Student: The target is a bacterial DUF2267 domain-containing protein, with this sequence: MNYDTFVGQVQHRARLGSKGDAVAAIRSTLETLAERLTMEEARDLASQLPREIGIYLAIMPELYAQRMSLDDFFQLVAARGGVDVPGAVYHARVVMEVLGEAVSPGEIQDICAQLPEEFRSLIEAGSHGQLKRH

The starting design is a 76-residue minibinder: MKRKEPLTEEELELFFDKALRVAKEMVARGKIKTEEELEEFAEEFTKELKGFMPAFAGITEEERKRALEYLRERLR

Co-folded model of the target and the binder:
Amino acid sequence: MNYDTFVGQVQHRARLGSKGDAVAAIRSTLETLAERLTMEEARDLASQLPREIGIYLAIMPELYAQRMSLDDFFQLVAARGGVDVPGAVYHARVVMEVLGEAVSPGEIQDICAQLPEEFRSLIEAGSHGQLKRH
Amino acid sequence: MKRKEPLTEEELELFFDKALRVAKEMVARGKIKTEEELEEFAEEFTKELKGFMPAFAGITEEERKRALEYLRERLR
């Protein structure tokens, strides 16, 4: 999936009025997701994405693999994306859905295996409907 | 893969913009307070980005110094 398609899918599914709003939703979600992943997992995930999207997973080494509740995750997405928490939940689910369509099912499974159970519904939304696409 | 093609203008913009976002996060966390700490950040983040994505493996010393100047102008 190329950059324009990724952004367009998020814009459409999240019912966002601009491409800039879609980019903000993508950026806020992926930068926060990176903090829950190991550096190695973030690098593997980024390797399957357009560089303009994958670069959002590049953070300082000390910021990877943080302990973060699902509520903390959504609070950070909201703050970084400039939206309220319900909006952040909706945006993050849409971004994860598009992400699961952009990357291999094996990559989604690897991420899912490393996260606490409370994150499972968010990550499994990314795998929904993707098992046949690749 | 240390000596790949030079970064395109689009890749440089991605590098500079990302470096700025990460630098702002580190400033907010109290990790960058001095010019020396900013220079250390630019060096460390450049190193990490080069190892993180093949597209950026070829960042040169000159391009890192340009990123540092970009940060100086925007973190005031």
């Amino acid at each position: 999936m190329n950059y324009d398609t990724f952004v367009g899918q998020v814009q459409h599914r999240a019912r966002l009025g601009s491409k800039g709003d879609a980019v903000a939703a993508i950026r806020s979600t992926l930068e926060t997701l990176a903090e829950r992943l190991t550096m190695e997992e973030a690098r593997d995930l980024a390797s399957q994405l357009p560089r303009e999207i994958g670069i959002y997973l590049a953070i300082m080494p000390e910021l990877y693999a943080q302990r973060m509740s699902l509520d903390d995750f959504f609070q950070l997405v909201a703050a970084r994306g400039g939206v309220d928490v319900p909006g952040a939940v909706y945006h993050a689910r849409v971004v994860m859905e598009v992400l699961g369509e952009a990357v291999s099912p094996g990559e989604i499974q690897d991420i899912c295996a490393q996260l606490p159970e409370e994150f499972r519904s968010l990550i499994e939304a990314g795998s929904h409907g993707q098992l046949k696409r690749h | 893969m240390k000596r790949k093609e030079p970064l395109t203008e689009e890749e440089l913009e991605l590098f500079f913009d990302k470096a700025l976002r990460v630098a702002k996060e580190m400033v907010a966390r109290g990790k960058i307070k001095t010019e020396e700490e900013l220079e250390e950040f630019a060096e460390e983040f450049t190193k990490e980005l080069k190892g993180f994505m093949p597209a950026f493996a070829g960042i040169t010393e000159e391009e890192r110094k340009r990123a540092l100047e970009y940060l100086r102008e925007r973190l005031r």

Where do they meet?

Tutor: The site centres on a largely hydrophobic stretch of the target, from Ile55 to Leu63, bordered by charged residues including Arg27, Glu31, Glu35 and Arg51. The binder covers it with its first two helices and a loop. All structures and binding effects here are computed, and only experiments could confirm them. Each round alters the baseline, the best binder so far.

Student: What does p.Phe15Tyr do?

Tutor: Predicted binding is essentially unchanged, so the baseline stays. Either ring on the first helix only grazes target Ile55, and the added hydroxyl finds no partner on the target.

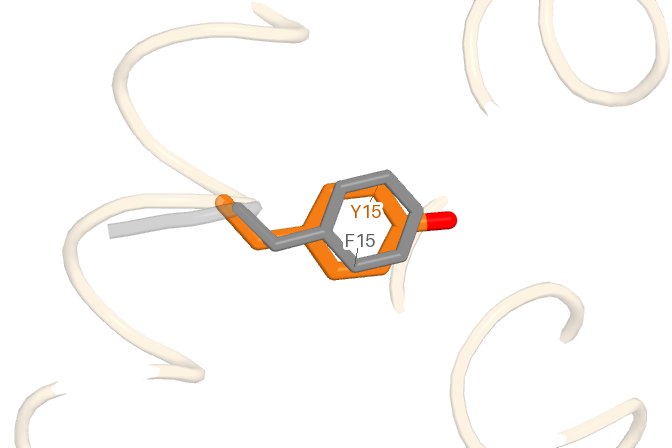
The p.Phe15Tyr site, with the old side chain gray and the new orange; target residues, blue in close-ups, are too distant to appear here. These views use one predicted model apiece and draw its polar contacts as dashes; the description keeps to bonds found in a majority of the models.

Student: And p.Glu10Asp?

Tutor: It makes no real difference to predicted binding and is set aside. Binder Glu10 forms a salt bridge with target Arg51, while the shorter aspartate has no steady contact. That bridge seems dispensable.

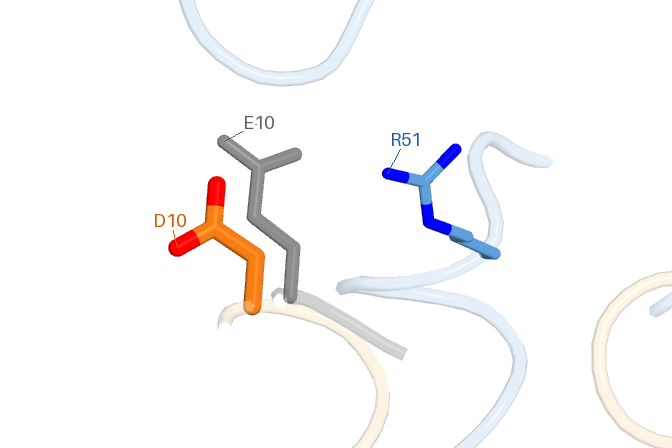
The p.Glu10Asp replacement beside target Arg51.

Student: What about p.Glu11Gln with p.Phe45Met?

Tutor: The pair is predicted to diminish binding sharply. In the baseline, binder Glu11 pairs with target Arg51, and binder Phe45 rests against target Met60. The variant cannot be placed reliably, so the cause could be the lost charge, the lost ring or both.

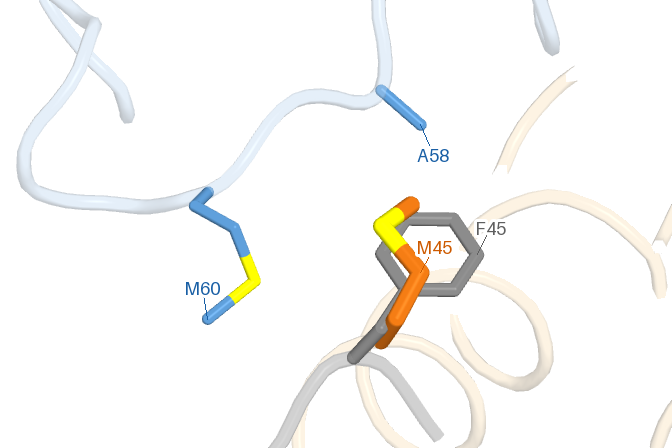
The p.Phe45Met replacement with target Ala58 and Met60.

Student: How do p.Leu49Met and p.Phe52Leu fare together?

Tutor: They are predicted to diminish binding. On the second helix, Met49 gains contact with target Ile55, but Leu52 misses target Ala42 and Leu57, which the phenylalanine reaches. The smaller side chain may cover that patch less well, though neither replacement is isolated.

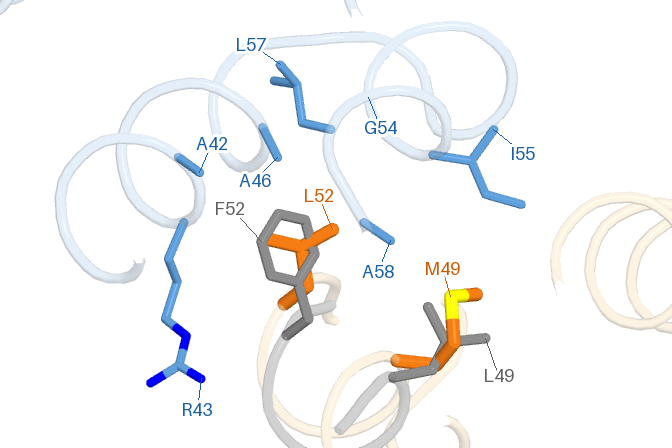
Both p.Leu49Met and p.Phe52Leu, near target Ala42, Arg43, Ala46, Ile55 and Leu57.

Student: What happens with p.Arg29Phe?

Tutor: Binding is predicted to diminish. Binder Arg29 forms a salt bridge with target Glu35 and lies against target Leu63. Phenylalanine gives up the bridge and hardly reaches the leucine, so its ring apparently offers little in return.

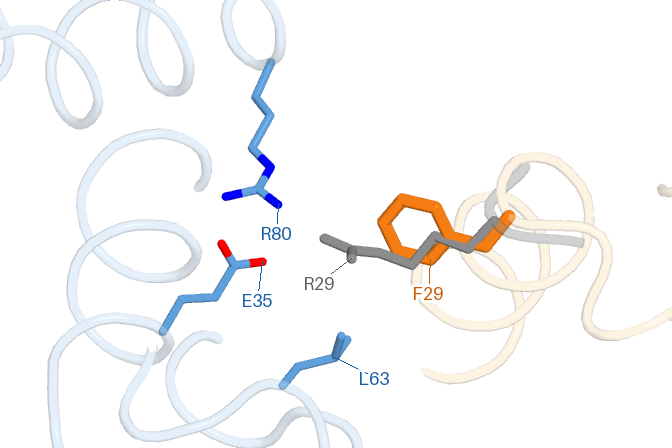
The p.Arg29Phe replacement among target Glu35, Leu63 and Arg80.

Student: And p.Glu10Gln plus p.Gly51Gln?

Tutor: Predicted binding holds level, and the baseline stands. Binder position 10 again loses its bridge to target Arg51 without evident cost. Binder position 51 only skims target Arg43, whether glycine or glutamine.

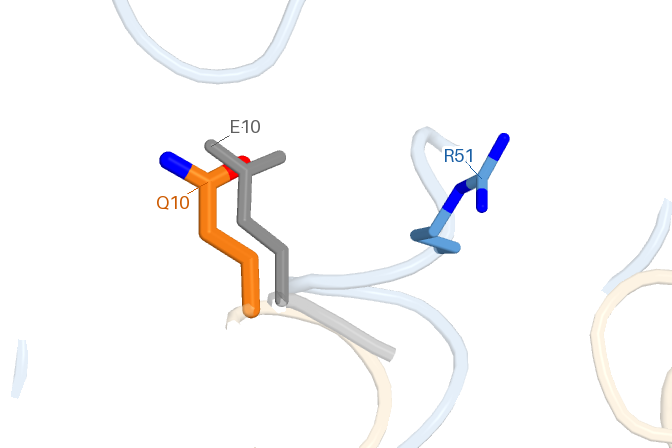
The p.Glu10Gln replacement beside target Arg51.

Student: What comes of p.Glu11Tyr with p.Phe52Asp?

Tutor: They are predicted to diminish binding greatly, leaving no trustworthy bound arrangement. Tyrosine removes a charge facing target Arg51. Aspartate replaces a ring that covers target Ala42, Arg43, Ala46, Leu57 and Ala58, and burying a charge on that mostly nonpolar surface is probably costly. Either could be responsible.

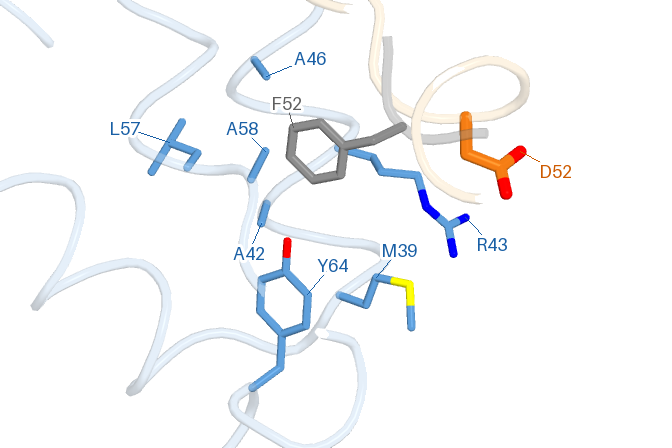
The p.Phe52Asp replacement near target Ala42, Arg43, Ala46, Leu57 and Ala58.

Student: What about p.Met26Arg?

Tutor: This is predicted to diminish binding severely. The arginine keeps methionine's contact with target Met60 and adds a salt bridge to target Glu62, but binder Arg29 loses touch with target Leu63. A new bridge apparently cannot make up for disturbing this hydrophobic cluster.

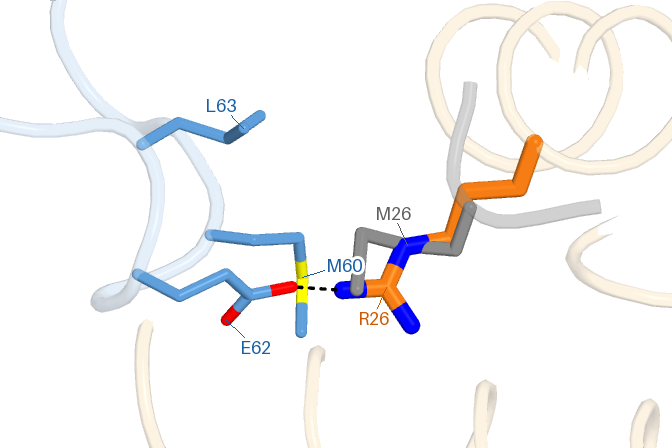
The p.Met26Arg replacement with target Met60, Glu62 and Leu63.

Student: And p.Arg21Leu?

Tutor: Expected binding is about the same, so the starting design remains the baseline. Leucine still leans on target Arg27 and ends the close approach of two positive charges, but that relief brings no evident benefit.

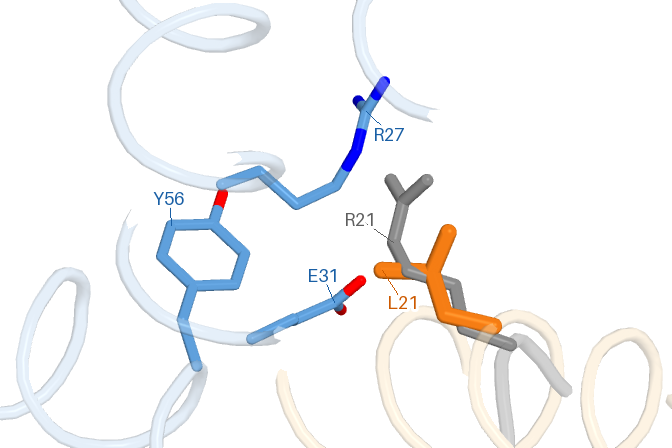
The p.Arg21Leu replacement with target Arg27, Glu31 and Tyr56.

Student: What does p.Glu11Asp do?

Tutor: It is predicted to boost binding, and this variant becomes the baseline. Both acids lie against target Arg51 and form a salt bridge with it, so the contacts alone don't explain the gain. Perhaps the shorter side chain sacrifices less freedom in making the same pairing.

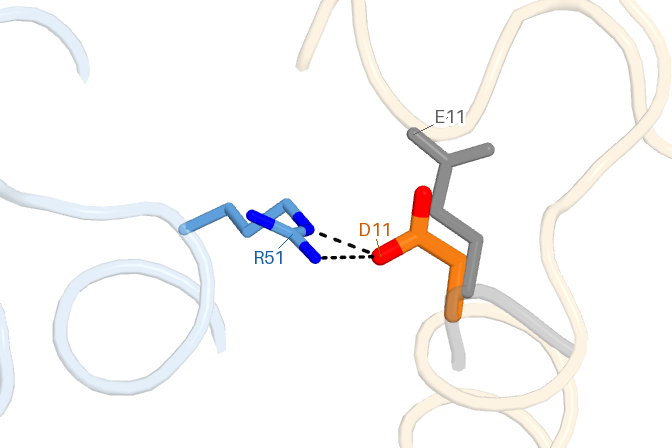
The p.Glu11Asp replacement beside target Arg51.

Student: How about p.Glu10Arg with p.Met26Ile?

Tutor: Together they are predicted to diminish binding. Binder Arg10 bridges to target Glu52 instead of Arg51. In this baseline, binder Met26 spans target Met60, Glu62 and Leu63, whereas the shorter, branched isoleucine reaches only Met60. Lost reach is a plausible cause, though the effects aren't separated.

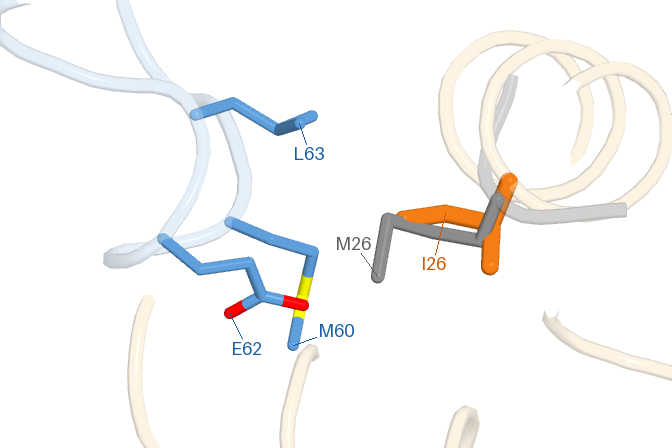
The p.Met26Ile replacement with target Met60, Glu62 and Leu63.

Student: And p.Met53Trp, in the loop?

Tutor: Binding is predicted to diminish steeply. Tryptophan retains methionine's contacts with target Arg51, Gly54 and Ile55, and adds Ala46. However, binder Glu10 loses its bridge to that arginine, and binder Asp11 no longer nestles against it. The bulky ring probably disturbs the surrounding fit.

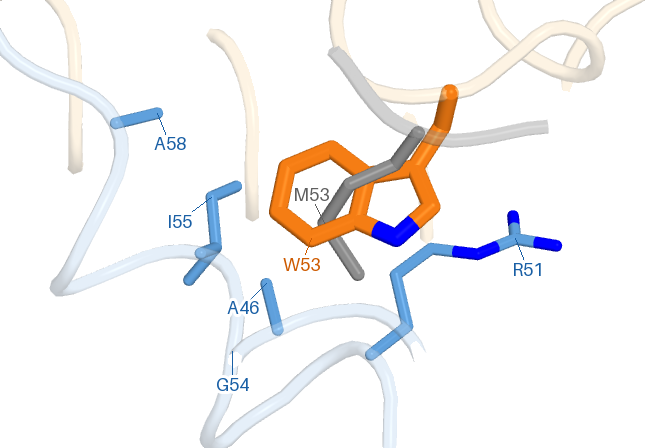
The p.Met53Trp replacement among target Ala46, Arg51, Gly54 and Ile55.

Student: What follows from p.Arg21Glu and p.Gly51Ala?

Tutor: The combination is predicted to diminish binding. Binder Arg21 bridges to target Glu31 in this baseline; glutamate pairs with target Arg27 instead, but puts a like charge near Glu31. Binder Ala51 stays marginal, and binder Ala55 loses contact with target Arg51. The charge reversal may be a poor trade, but it isn't tested alone.

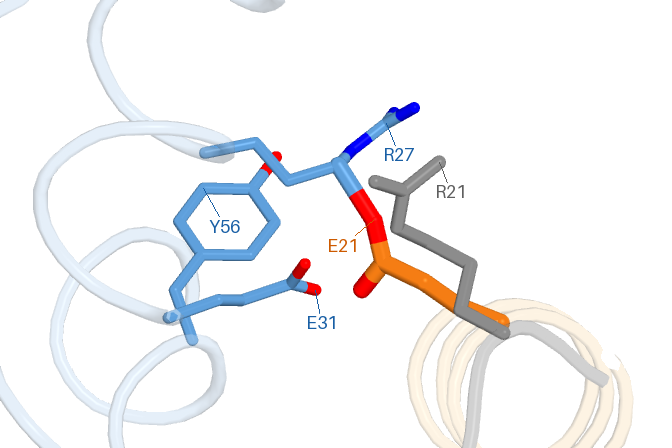
The p.Arg21Glu replacement with target Arg27, Glu31 and Tyr56.

Student: What about p.Leu14Ile?

Tutor: It is predicted to diminish binding. The side chain's contact shifts from target Glu52 to Ile55. Binder Lys18 gains a hydrogen bond to that isoleucine's backbone, while binder Glu44 parts from target Met60. Branching nearer the backbone may seat the helix less comfortably.

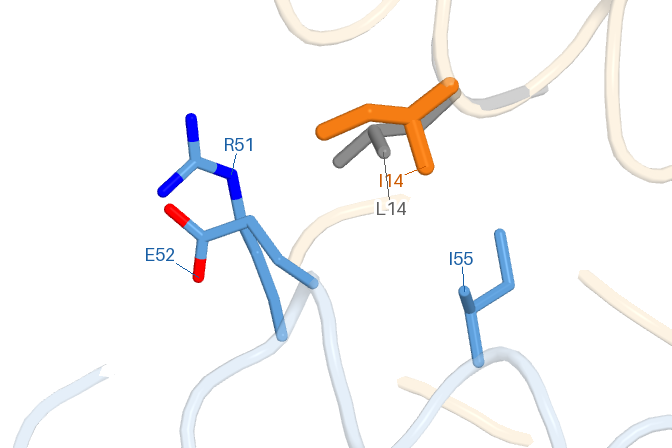
The p.Leu14Ile replacement with target Arg51, Glu52 and Ile55.

Student: And p.Leu49Asp?

Tutor: That is predicted to diminish binding drastically, with no dependable placement on the target. Binder Leu49 only brushes target Ile55 and Ala58, so lost contacts explain little. A charge in these nonpolar surroundings may upset the interface or the binder's own fold.

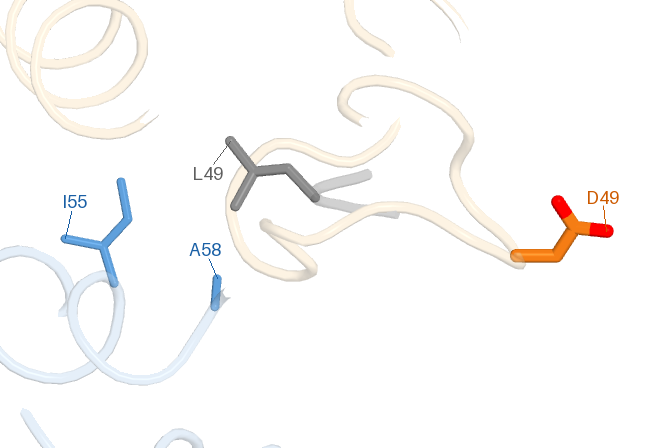
The p.Leu49Asp variant overlaid on the baseline's pose, with target Ile55 and Ala58.

Student: How do p.Leu14Gln and p.Glu48Lys turn out?

Tutor: They are predicted to diminish binding by a wide margin. Binder Gln14 still meets target Glu52, and binder Lys48 still meets target Pro61, although binder Glu44 loses target Met60. Such modest contact changes leave the size of the drop unexplained.

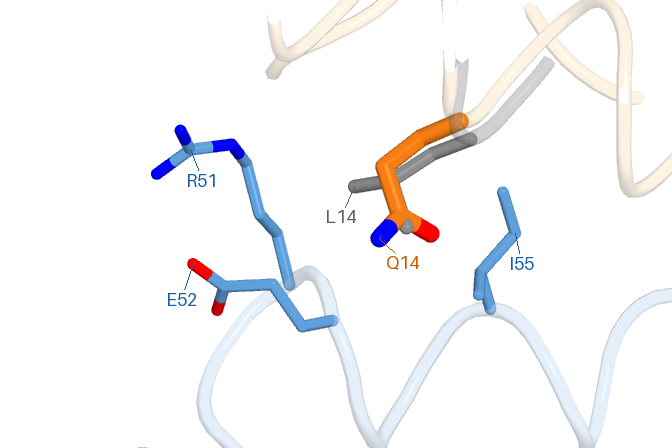
The p.Leu14Gln replacement with target Arg51, Glu52 and Ile55.

Student: What about p.Lys18Gln with p.Val22Asn?

Tutor: This pair is predicted to boost binding, and both join Asp11 in the baseline. Binder Lys18 forms a salt bridge with target Glu31 and hydrogen bonds with the target backbone at Tyr56 and Ala58. Glutamine hydrogen-bonds to Glu31 and to the backbone at Ile55 and Ala58.

Binder Val22 simply touches target Met60, whereas asparagine lies against target Ile59 and Met60 and hydrogen-bonds to the backbone at Ala58 and Met60. Amides both donate and accept hydrogen bonds, which probably suits this exposed backbone, though neither replacement can take sole credit.

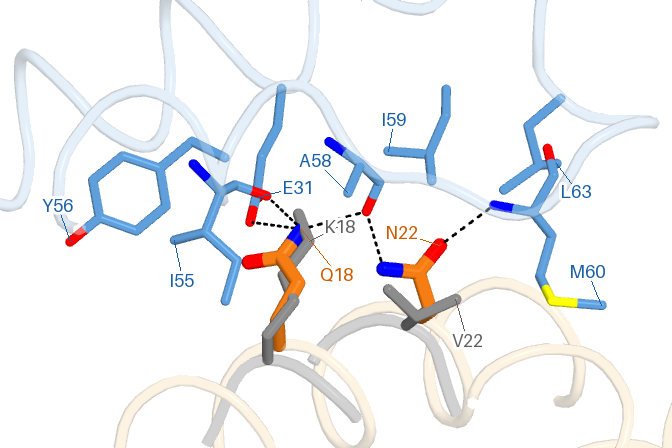
Both p.Lys18Gln and p.Val22Asn, near target Glu31, Ile55, Ala58, Ile59 and Met60.

Student: And p.Arg21Asp with p.Met26Asn?

Tutor: Binding is predicted to diminish, so neither is kept. Binder Asp21 bridges to target Arg27 but, unlike arginine, faces target Glu31 with a like charge. Binder Asn26 scarcely reaches target Met60, Glu62 and Leu63, which methionine covers. Both changes may contribute.

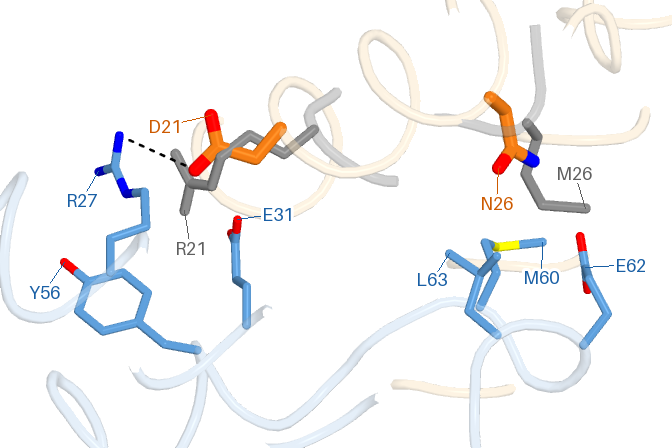
Both p.Arg21Asp and p.Met26Asn, near target Arg27, Glu31, Met60, Glu62 and Leu63.

Student: Which design comes out best overall?

Tutor: The one carrying p.Glu11Asp, p.Lys18Gln and p.Val22Asn. It is predicted to bind better than the start, with a confidently modelled interface. Its sequence is: MKRKEPLTEEDLELFFDQALRNAKEMVARGKIKTEEELEEFAEEFTKELKGFMPAFAGITEEERKRALEYLRERLR

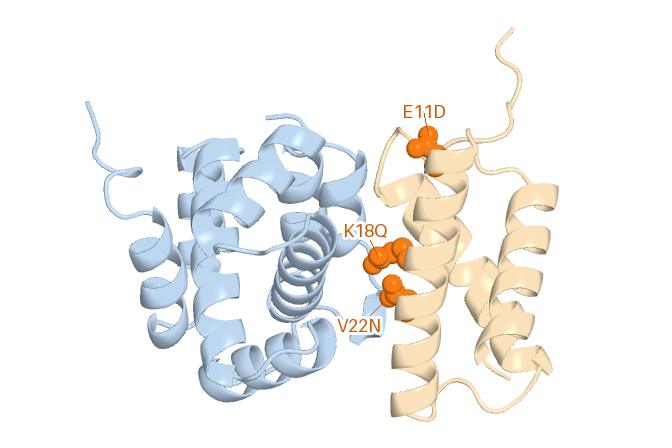
The final complex, with the target pale blue, the binder pale orange and side chains that differ from the start as orange spheres.

Student: So what does this target want from a binder?

Tutor: The predictions favor a short acid at binder position 11, facing target Arg51, and amides together at 18 and 22, bonding to the target backbone between Ile55 and Met60. Around these, they favor keeping the binder's hydrophobic residues: Met26 and Phe45 against target Met60, Leu49 and Met53 against target Ile55, and Phe52 over the patch around target Ala46. Binder Leu14 is also worth keeping, as is Arg29 for its bridge to target Glu35.

Binder positions 10, 15 and 51 look more tolerant, and 21 accepts leucine, though acids there appear only in poorer variants. The predictions argue against a charge at binder positions 26, 49 and probably 52, and against a bulky ring at 53. An added salt bridge or contact seems worth little when it disturbs the neighbouring fit.